The target is the RNA polymerase sigma-70 region 2 domain-containing protein from Chloroflexota, possibly represented here by a single domain.

Target sequence: MVDYESLDDHQIMERVSQADKDALEALYNGYRTPVYSLAMFMLKQPPLAEEATQDIFLNVWLKASSFNADRGQPRAWIMSAATTR

Starting minibinder: MEEVRREALAYLRILAENLYPPEDAEGIYRGLARVVDEVVVLKMRHPHLPEEEVRRIARARVRKHLRPFRDVVEPEMVEVFTTVGVTAYLRMQ

In silico complex, binder last:
């Protein structure tokens, strides 16, 4: 049983890149509030903000291995994606 | 204008409190609140600035007021905070 509360964001992202769905859920739970709130501020419409939030975490799932090789800080990558929608 | 200001402040508090440890979050939020108030003044004095110029100005103010936290706040997060300021400017009437 993995204790995701004891892992930093880089360790969680590495597990996401290994298709660990519980790691993705842990990352989502940690970032969903700030991501959704920023999306609401940018888009003003709850269905659009919800869709944008889901798209960000789908992208995290699909690109986690590429992210770890190229970038250092998951927080910045995730939040930056919310500003470009 | 006051509605957008309040919304931006509420969002920035959520960001600071969710993304940074409690010992840093209050100071980060207070710095960002000063940026929002400066953006309000910018809109009142210069209501039709191009977005690129607003972004340059807002970024400088974010960097100034978050200087005590330069070892905590990533450069990419400075840009996130800047974008909140730019969005607030653009949404104000």

All structures and binding outcomes come from computational prediction, and none is measured.

## Variant 1

The variant L15R/L19P shows a large loss of predicted affinity against the starting design. In binder helix 1, L15 rests on target P34, while L19 contacts target Y31, P34, R75 and M79 and makes a backbone hydrogen bond to R75. No reliable complex is modelled afterwards. Proline may distort the helix, although its effect cannot be separated from that of the new arginine.

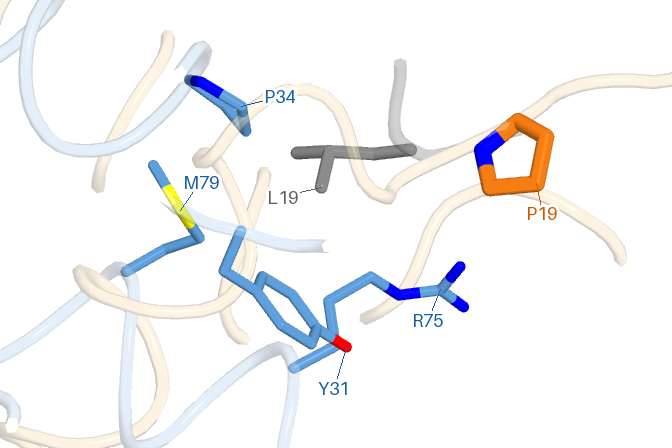
L19P overlaid on the earlier pose, with the old side chain gray, the new one orange, and target Y31, P34, R75 and M79 blue. Throughout, dashed lines are the polar contacts of just the one model drawn; some don't hold up in repeat predictions, and the text doesn't count them.

## Variant 2

When L19A and E74W are applied, binding is expected to weaken sharply. Alanine removes most of the L19 side chain, and tryptophan cannot form the salt bridge between binder loop residue E74 and target R75. Either loss could explain why the binder no longer docks convincingly.

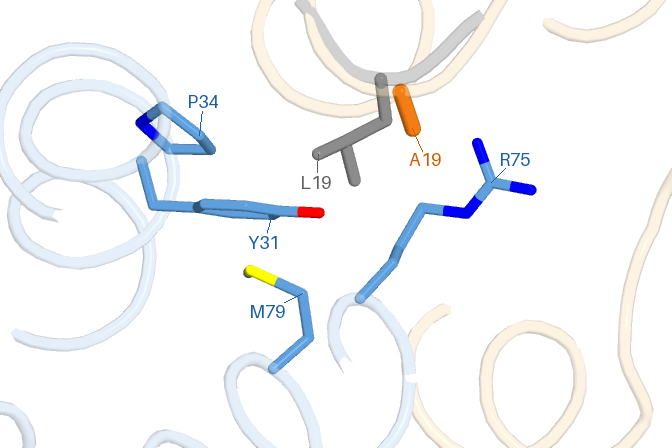
L19A overlaid on the earlier pose, beside target Y31, P34, R75 and M79.

## Variant 3

With E74Y and T83Q, the binder is predicted to bind more weakly than the starting design. Y74 keeps the contact with target Q73 but loses the salt bridge to R75, and binder Y20 also leaves R75. In helix 4, Q83 meets target M42 and T83 just as threonine does, so the losses around R75 are the likelier cause.

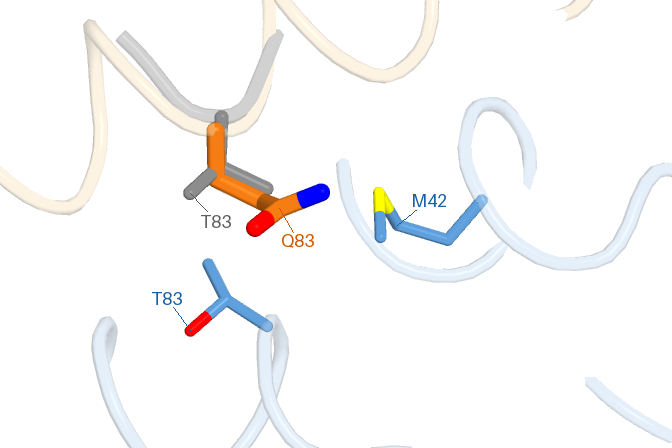
Binder substitution T83Q with target M42 and T83.

## Variant 4

The variant E7D/L15P/Y20Q brings a steep fall in predicted affinity. The original residues contact target F41, P34 and R75, respectively, whereas the variant has no dependable placement. A proline within helix 1 is a plausible cause, but it is not tested alone.

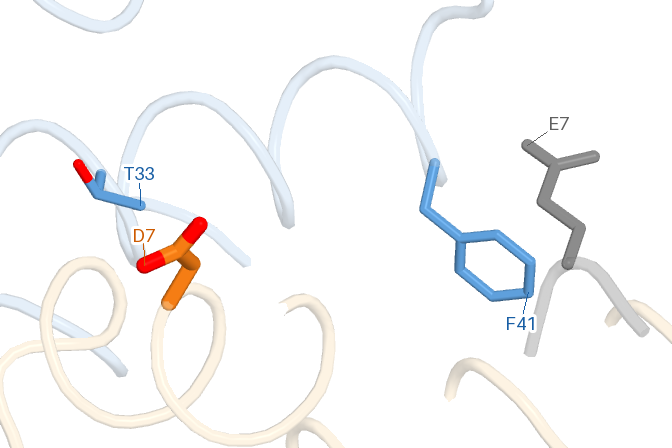
E7D superimposed on the earlier pose, with target T33 and F41.

## Variant 5

When L19F, T87S and R91M are introduced, modelled binding weakens greatly. In helix 4, T87 originally lies against target F41 and M42, and R91 hydrogen bonds to the F41 backbone. Serine lacks threonine's methyl group, methionine's side chain cannot donate that bond, and phenylalanine adds bulk at position 19. The complex is too uncertain to distinguish these effects.

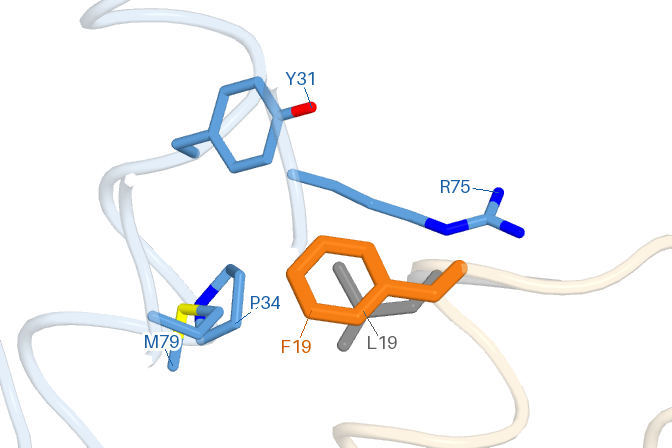
L19F with target Y31, P34, R75 and M79.

## Variant 6

Carrying E7V, Y11I and E76I, the binder is predicted to bind far more weakly than the starting design. Beforehand, E7 touches target F41, Y11 touches S37 and L38, and E76 touches A76. All three replacements are β-branched and could strain their helices, but no credible bound structure is available to confirm this.

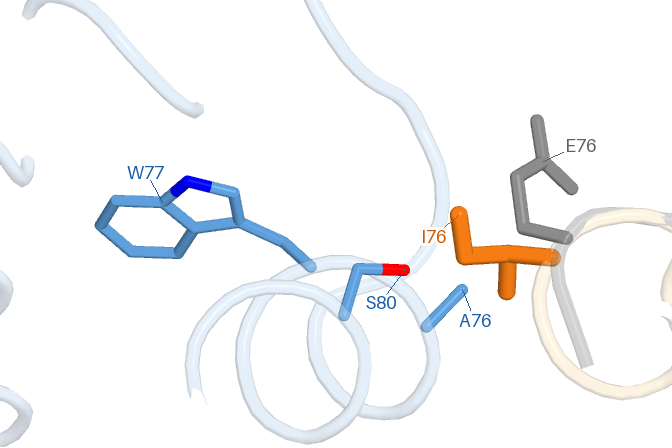
E76I overlaid on the earlier pose, near target A76, W77 and S80.

## Variant 7

The variant L12S/E76A gives a gain in predicted affinity. Position 12 in helix 1 has no stable target contact before or after. In helix 4, E76 lies against target A76, whereas the new alanine only grazes target A76 and S80. Removing a charge from the interface may help, though the contacts offer no clear explanation. Both substitutions are carried forward.

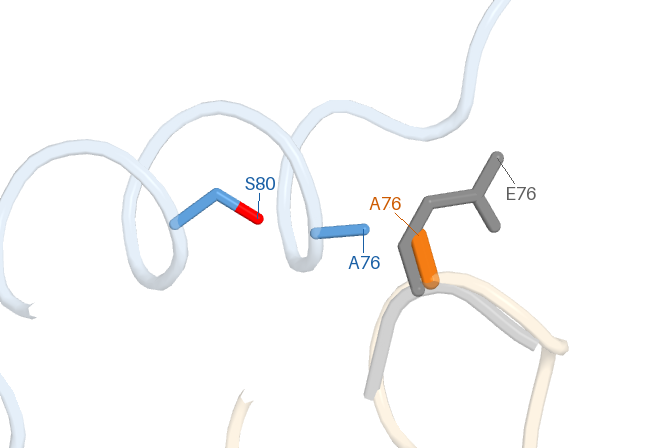
Binder substitution E76A with target A76 and S80.

## Variant 8

When Y11D, A76N and R91V are applied to this new design, binding is expected to weaken markedly. Y11 here contacts target S37, M40 and F41, so aspartate would put a charge against a largely nonpolar patch. Valine gives up R91's hydrogen bond, and asparagine enlarges position 76. Any of these may contribute, as no reliable binding mode emerges.

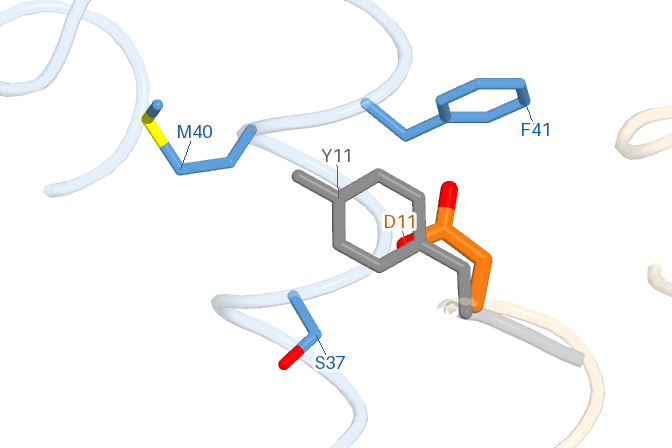
Y11D placed on the earlier pose, with target S37, M40 and F41.

## Variant 9

With L19R and V80A, the binder is predicted to bind much more weakly than the best design so far. Both original residues contact target M79, and V80 in helix 4 also meets target T83. The variant's placement is unresolved, but arginine would plausibly repel target R75, while alanine offers less nonpolar surface.

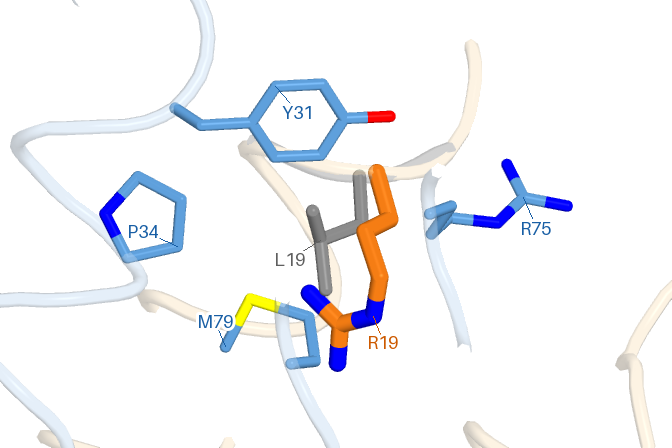
L19R superimposed on the earlier pose, with target Y31, P34, R75 and M79.

## Variant 10

The variant L19F/E74L/V84Y shows a large drop in computed affinity. Leucine removes the charge that pairs E74 with target R75. Aromatic rings replace both L19 and V84, a helix 4 residue that sits against target F41. Crowding may compound the lost salt bridge, although no trustworthy complex is obtained.

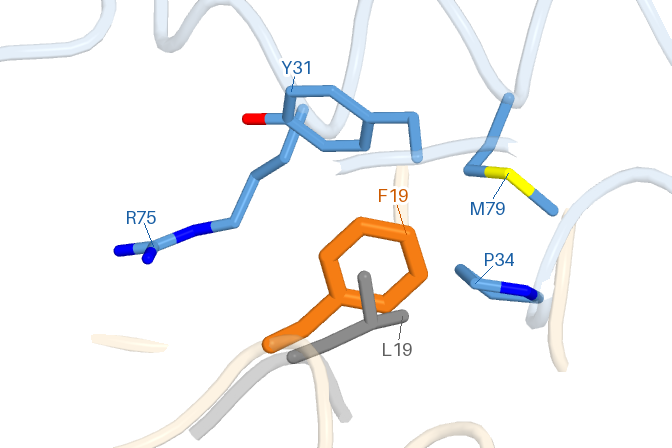
L19F beside target Y31, P34, R75 and M79.

## Variant 11

When E3Q, Y11V and N18Q are made in helix 1, predicted binding strengthens greatly. Position 3 still has no steady target contact, and Q18 touches target P34 as N18 does. V11 keeps target S37 and F41 but exchanges M40 for L38, and binder V80 gains a contact with target S80.

A compact aliphatic residue at position 11 may let the helix seat better than tyrosine allows, but no variant isolates it. All three substitutions join L12S and E76A in the best design so far.

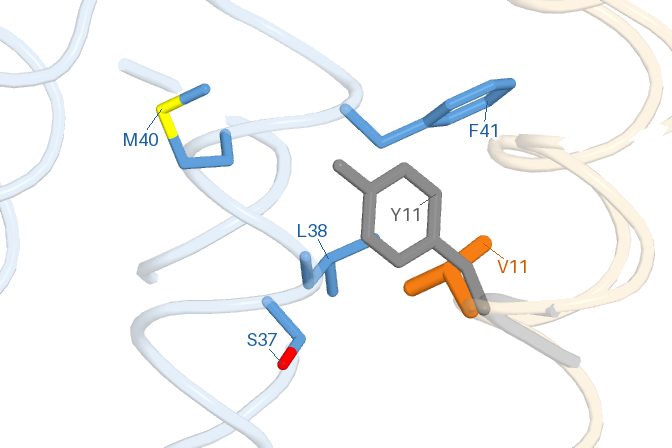
Y11V with target S37, L38, M40 and F41.

## Variant 12

With V11L and M77E, the binder is predicted to bind about as strongly as the best design so far. L11 preserves valine's contacts with target S37, L38 and F41. In helix 4, E77 gives up methionine's contact with target M79 and forms a salt bridge to R75, while binder E74 loses its own. One acid thus appears able to stand in for the other. Neither substitution is retained.

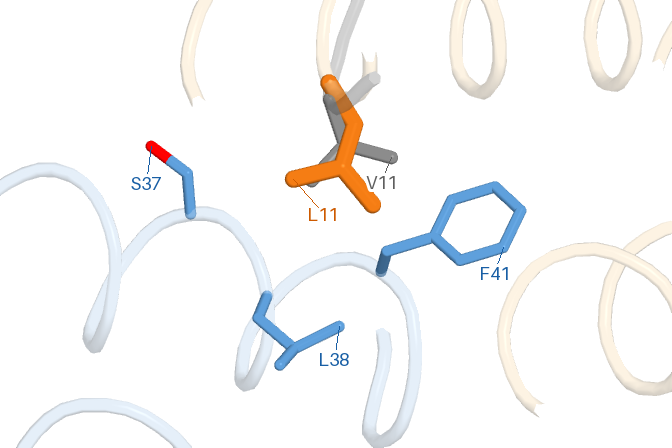
V11L with target S37, L38 and F41.

## Variant 13

The variant I14L/Q18F/Y20E produces a large loss of predicted affinity. In helix 1, L14 adds target T33 and P34 to its S37 contact, and F18 adds T33 to P34. In the loop, E20 replaces tyrosine's packing against target R75 with a salt bridge. However, binder V11, M77 and V80 lose target L38, R75 and S80, respectively, suggesting that the local gains disturb the fit of both helices.

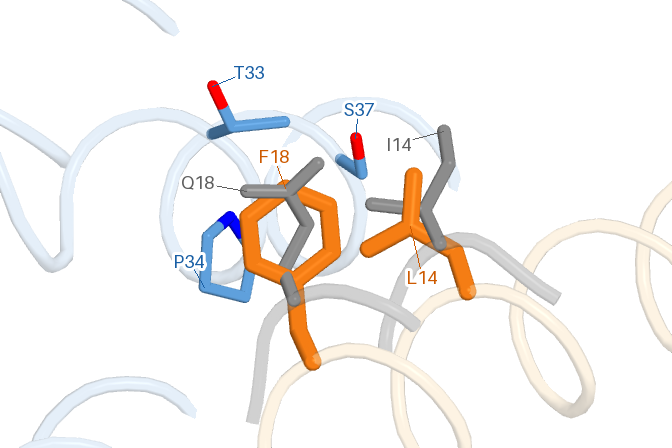
I14L and Q18F with target T33, P34 and S37.

## Variant 14

When I14R, L19F and M77I are applied, modelled binding becomes far weaker. R14 hydrogen bonds to target S37 in place of packing against it, F19 keeps all of leucine's partners, and I77 loses target A76, which binder A76 now contacts. Binder V11, E74 and V80 also part from target L38, Q73 and S80. Phenylalanine can therefore occupy the L19 site, but the combination seems to shift the surrounding interface.

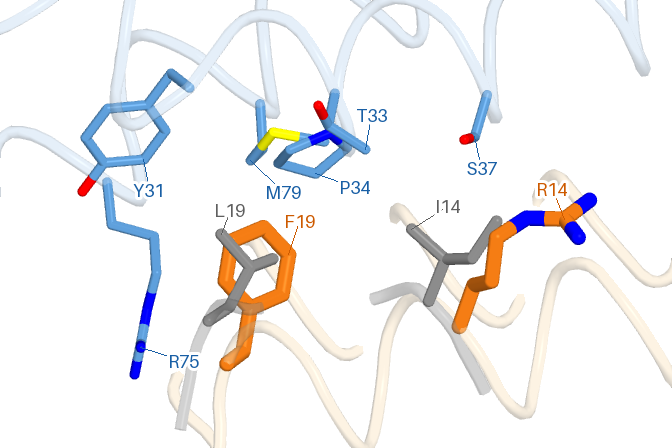
L19F and I14R with target Y31, T33, P34, S37, R75 and M79.

## Variant 15

Carrying L15E and Q18D, the binder is expected to bind about as well as the best design so far. E15 leaves target P34 and only brushes L38 and M79, while D18 stays on P34. Binder I14 gains target T33 and P34, and binder V4 reaches F41, although V11 loses S37. These adjustments may offset the missing leucine. The substitutions are not carried forward.

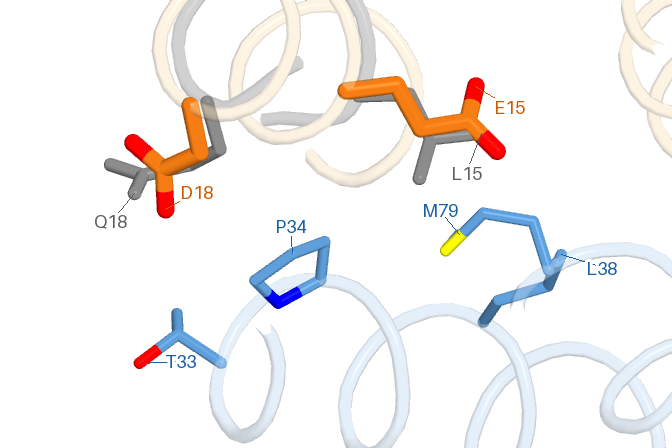
Q18D and L15E with target T33, P34, L38 and M79.

## Variant 16

The variant Y20R/V80M shows a steep decline in predicted affinity. R20 still touches target R75 but now brings a positive charge close to it. M80 keeps target M79 and trades S80 for L38 and T83. Meanwhile, binder L15 and L19 both lose target P34, and L19 also loses Y31. Repulsion, added bulk or both may displace this end of helix 1.

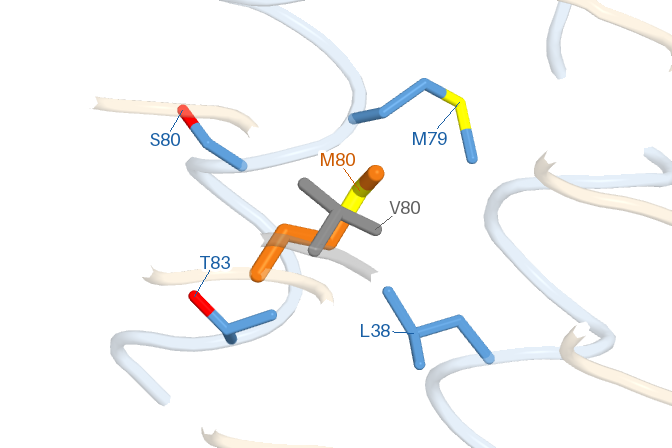
V80M with target L38, M79, S80 and T83.

## Variant 17

When A8M, V11F and M77W are introduced, binding is predicted to weaken severely. Binder A8 and V11 originally sit against target F41, and M77 against target R75, A76 and M79. Every replacement is larger, so overcrowding is a reasonable inference, though the variant cannot be placed with confidence.

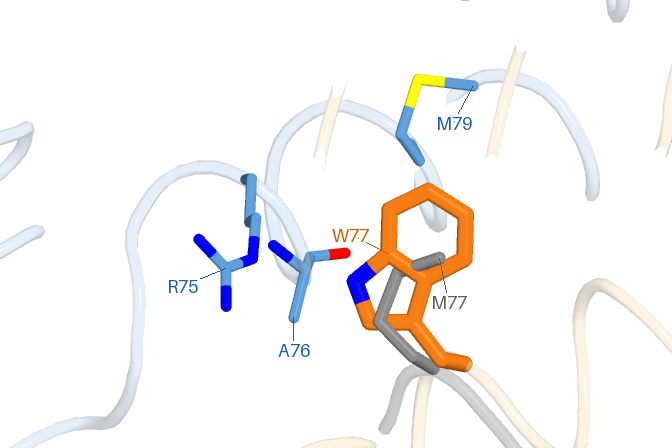
M77W with target R75, A76 and M79.

## Final design and target preferences

The best design overall is variant 11, which carries E3Q, Y11V, L12S, N18Q and E76A. Its interface is confidently modelled, and it is predicted to bind far more strongly than the starting design.

Final sequence: MEQVRREALAVSRILAEQLYPPEDAEGIYRGLARVVDEVVVLKMRHPHLPEEEVRRIARARVRKHLRPFRDVVEPAMVEVFTTVGVTAYLRMQ

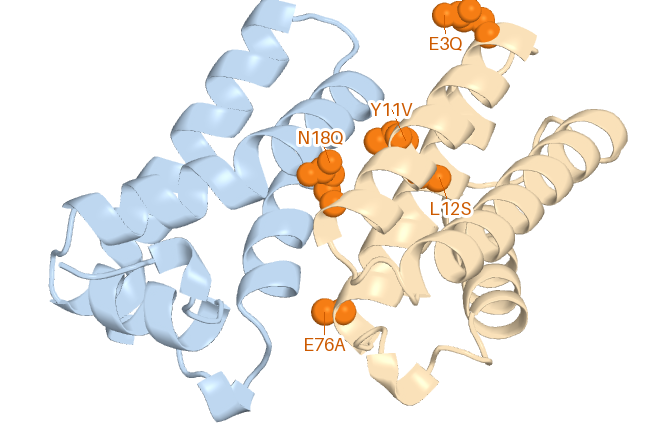
The final complex, with the target pale blue, the binder pale orange and side chains that differ from the start as orange spheres.

The predictions favor compact, mostly nonpolar side chains on helices 1 and 4. Binder A8, V11, V84 and T87 gather around target F41, joined by E7 and by R91, which hydrogen bonds to its backbone. Binder I14, L15 and Q18 cover target S37 and P34, while L19 spans Y31, P34, R75 and M79. Binder M77 and V80 also meet M79, and binder T83 rests on target M42 and T83. Valine or leucine suits position 11, and leucine is the safest choice at 19, since every variant replacing it fares far worse, though always alongside other substitutions.

The models also favor an acid paired with target R75, from binder position 74 or possibly 77, with tyrosine kept at 20. Alanine is suitable at binder position 76, and positions 15 and 18 tolerate acids when changed together. The predictions argue against proline in helix 1, positive charge near target R75, and combinations that add bulk at binder positions 8, 77, 80 or 84. New contacts appear to offer little when they come at the cost of packing elsewhere along the two helices.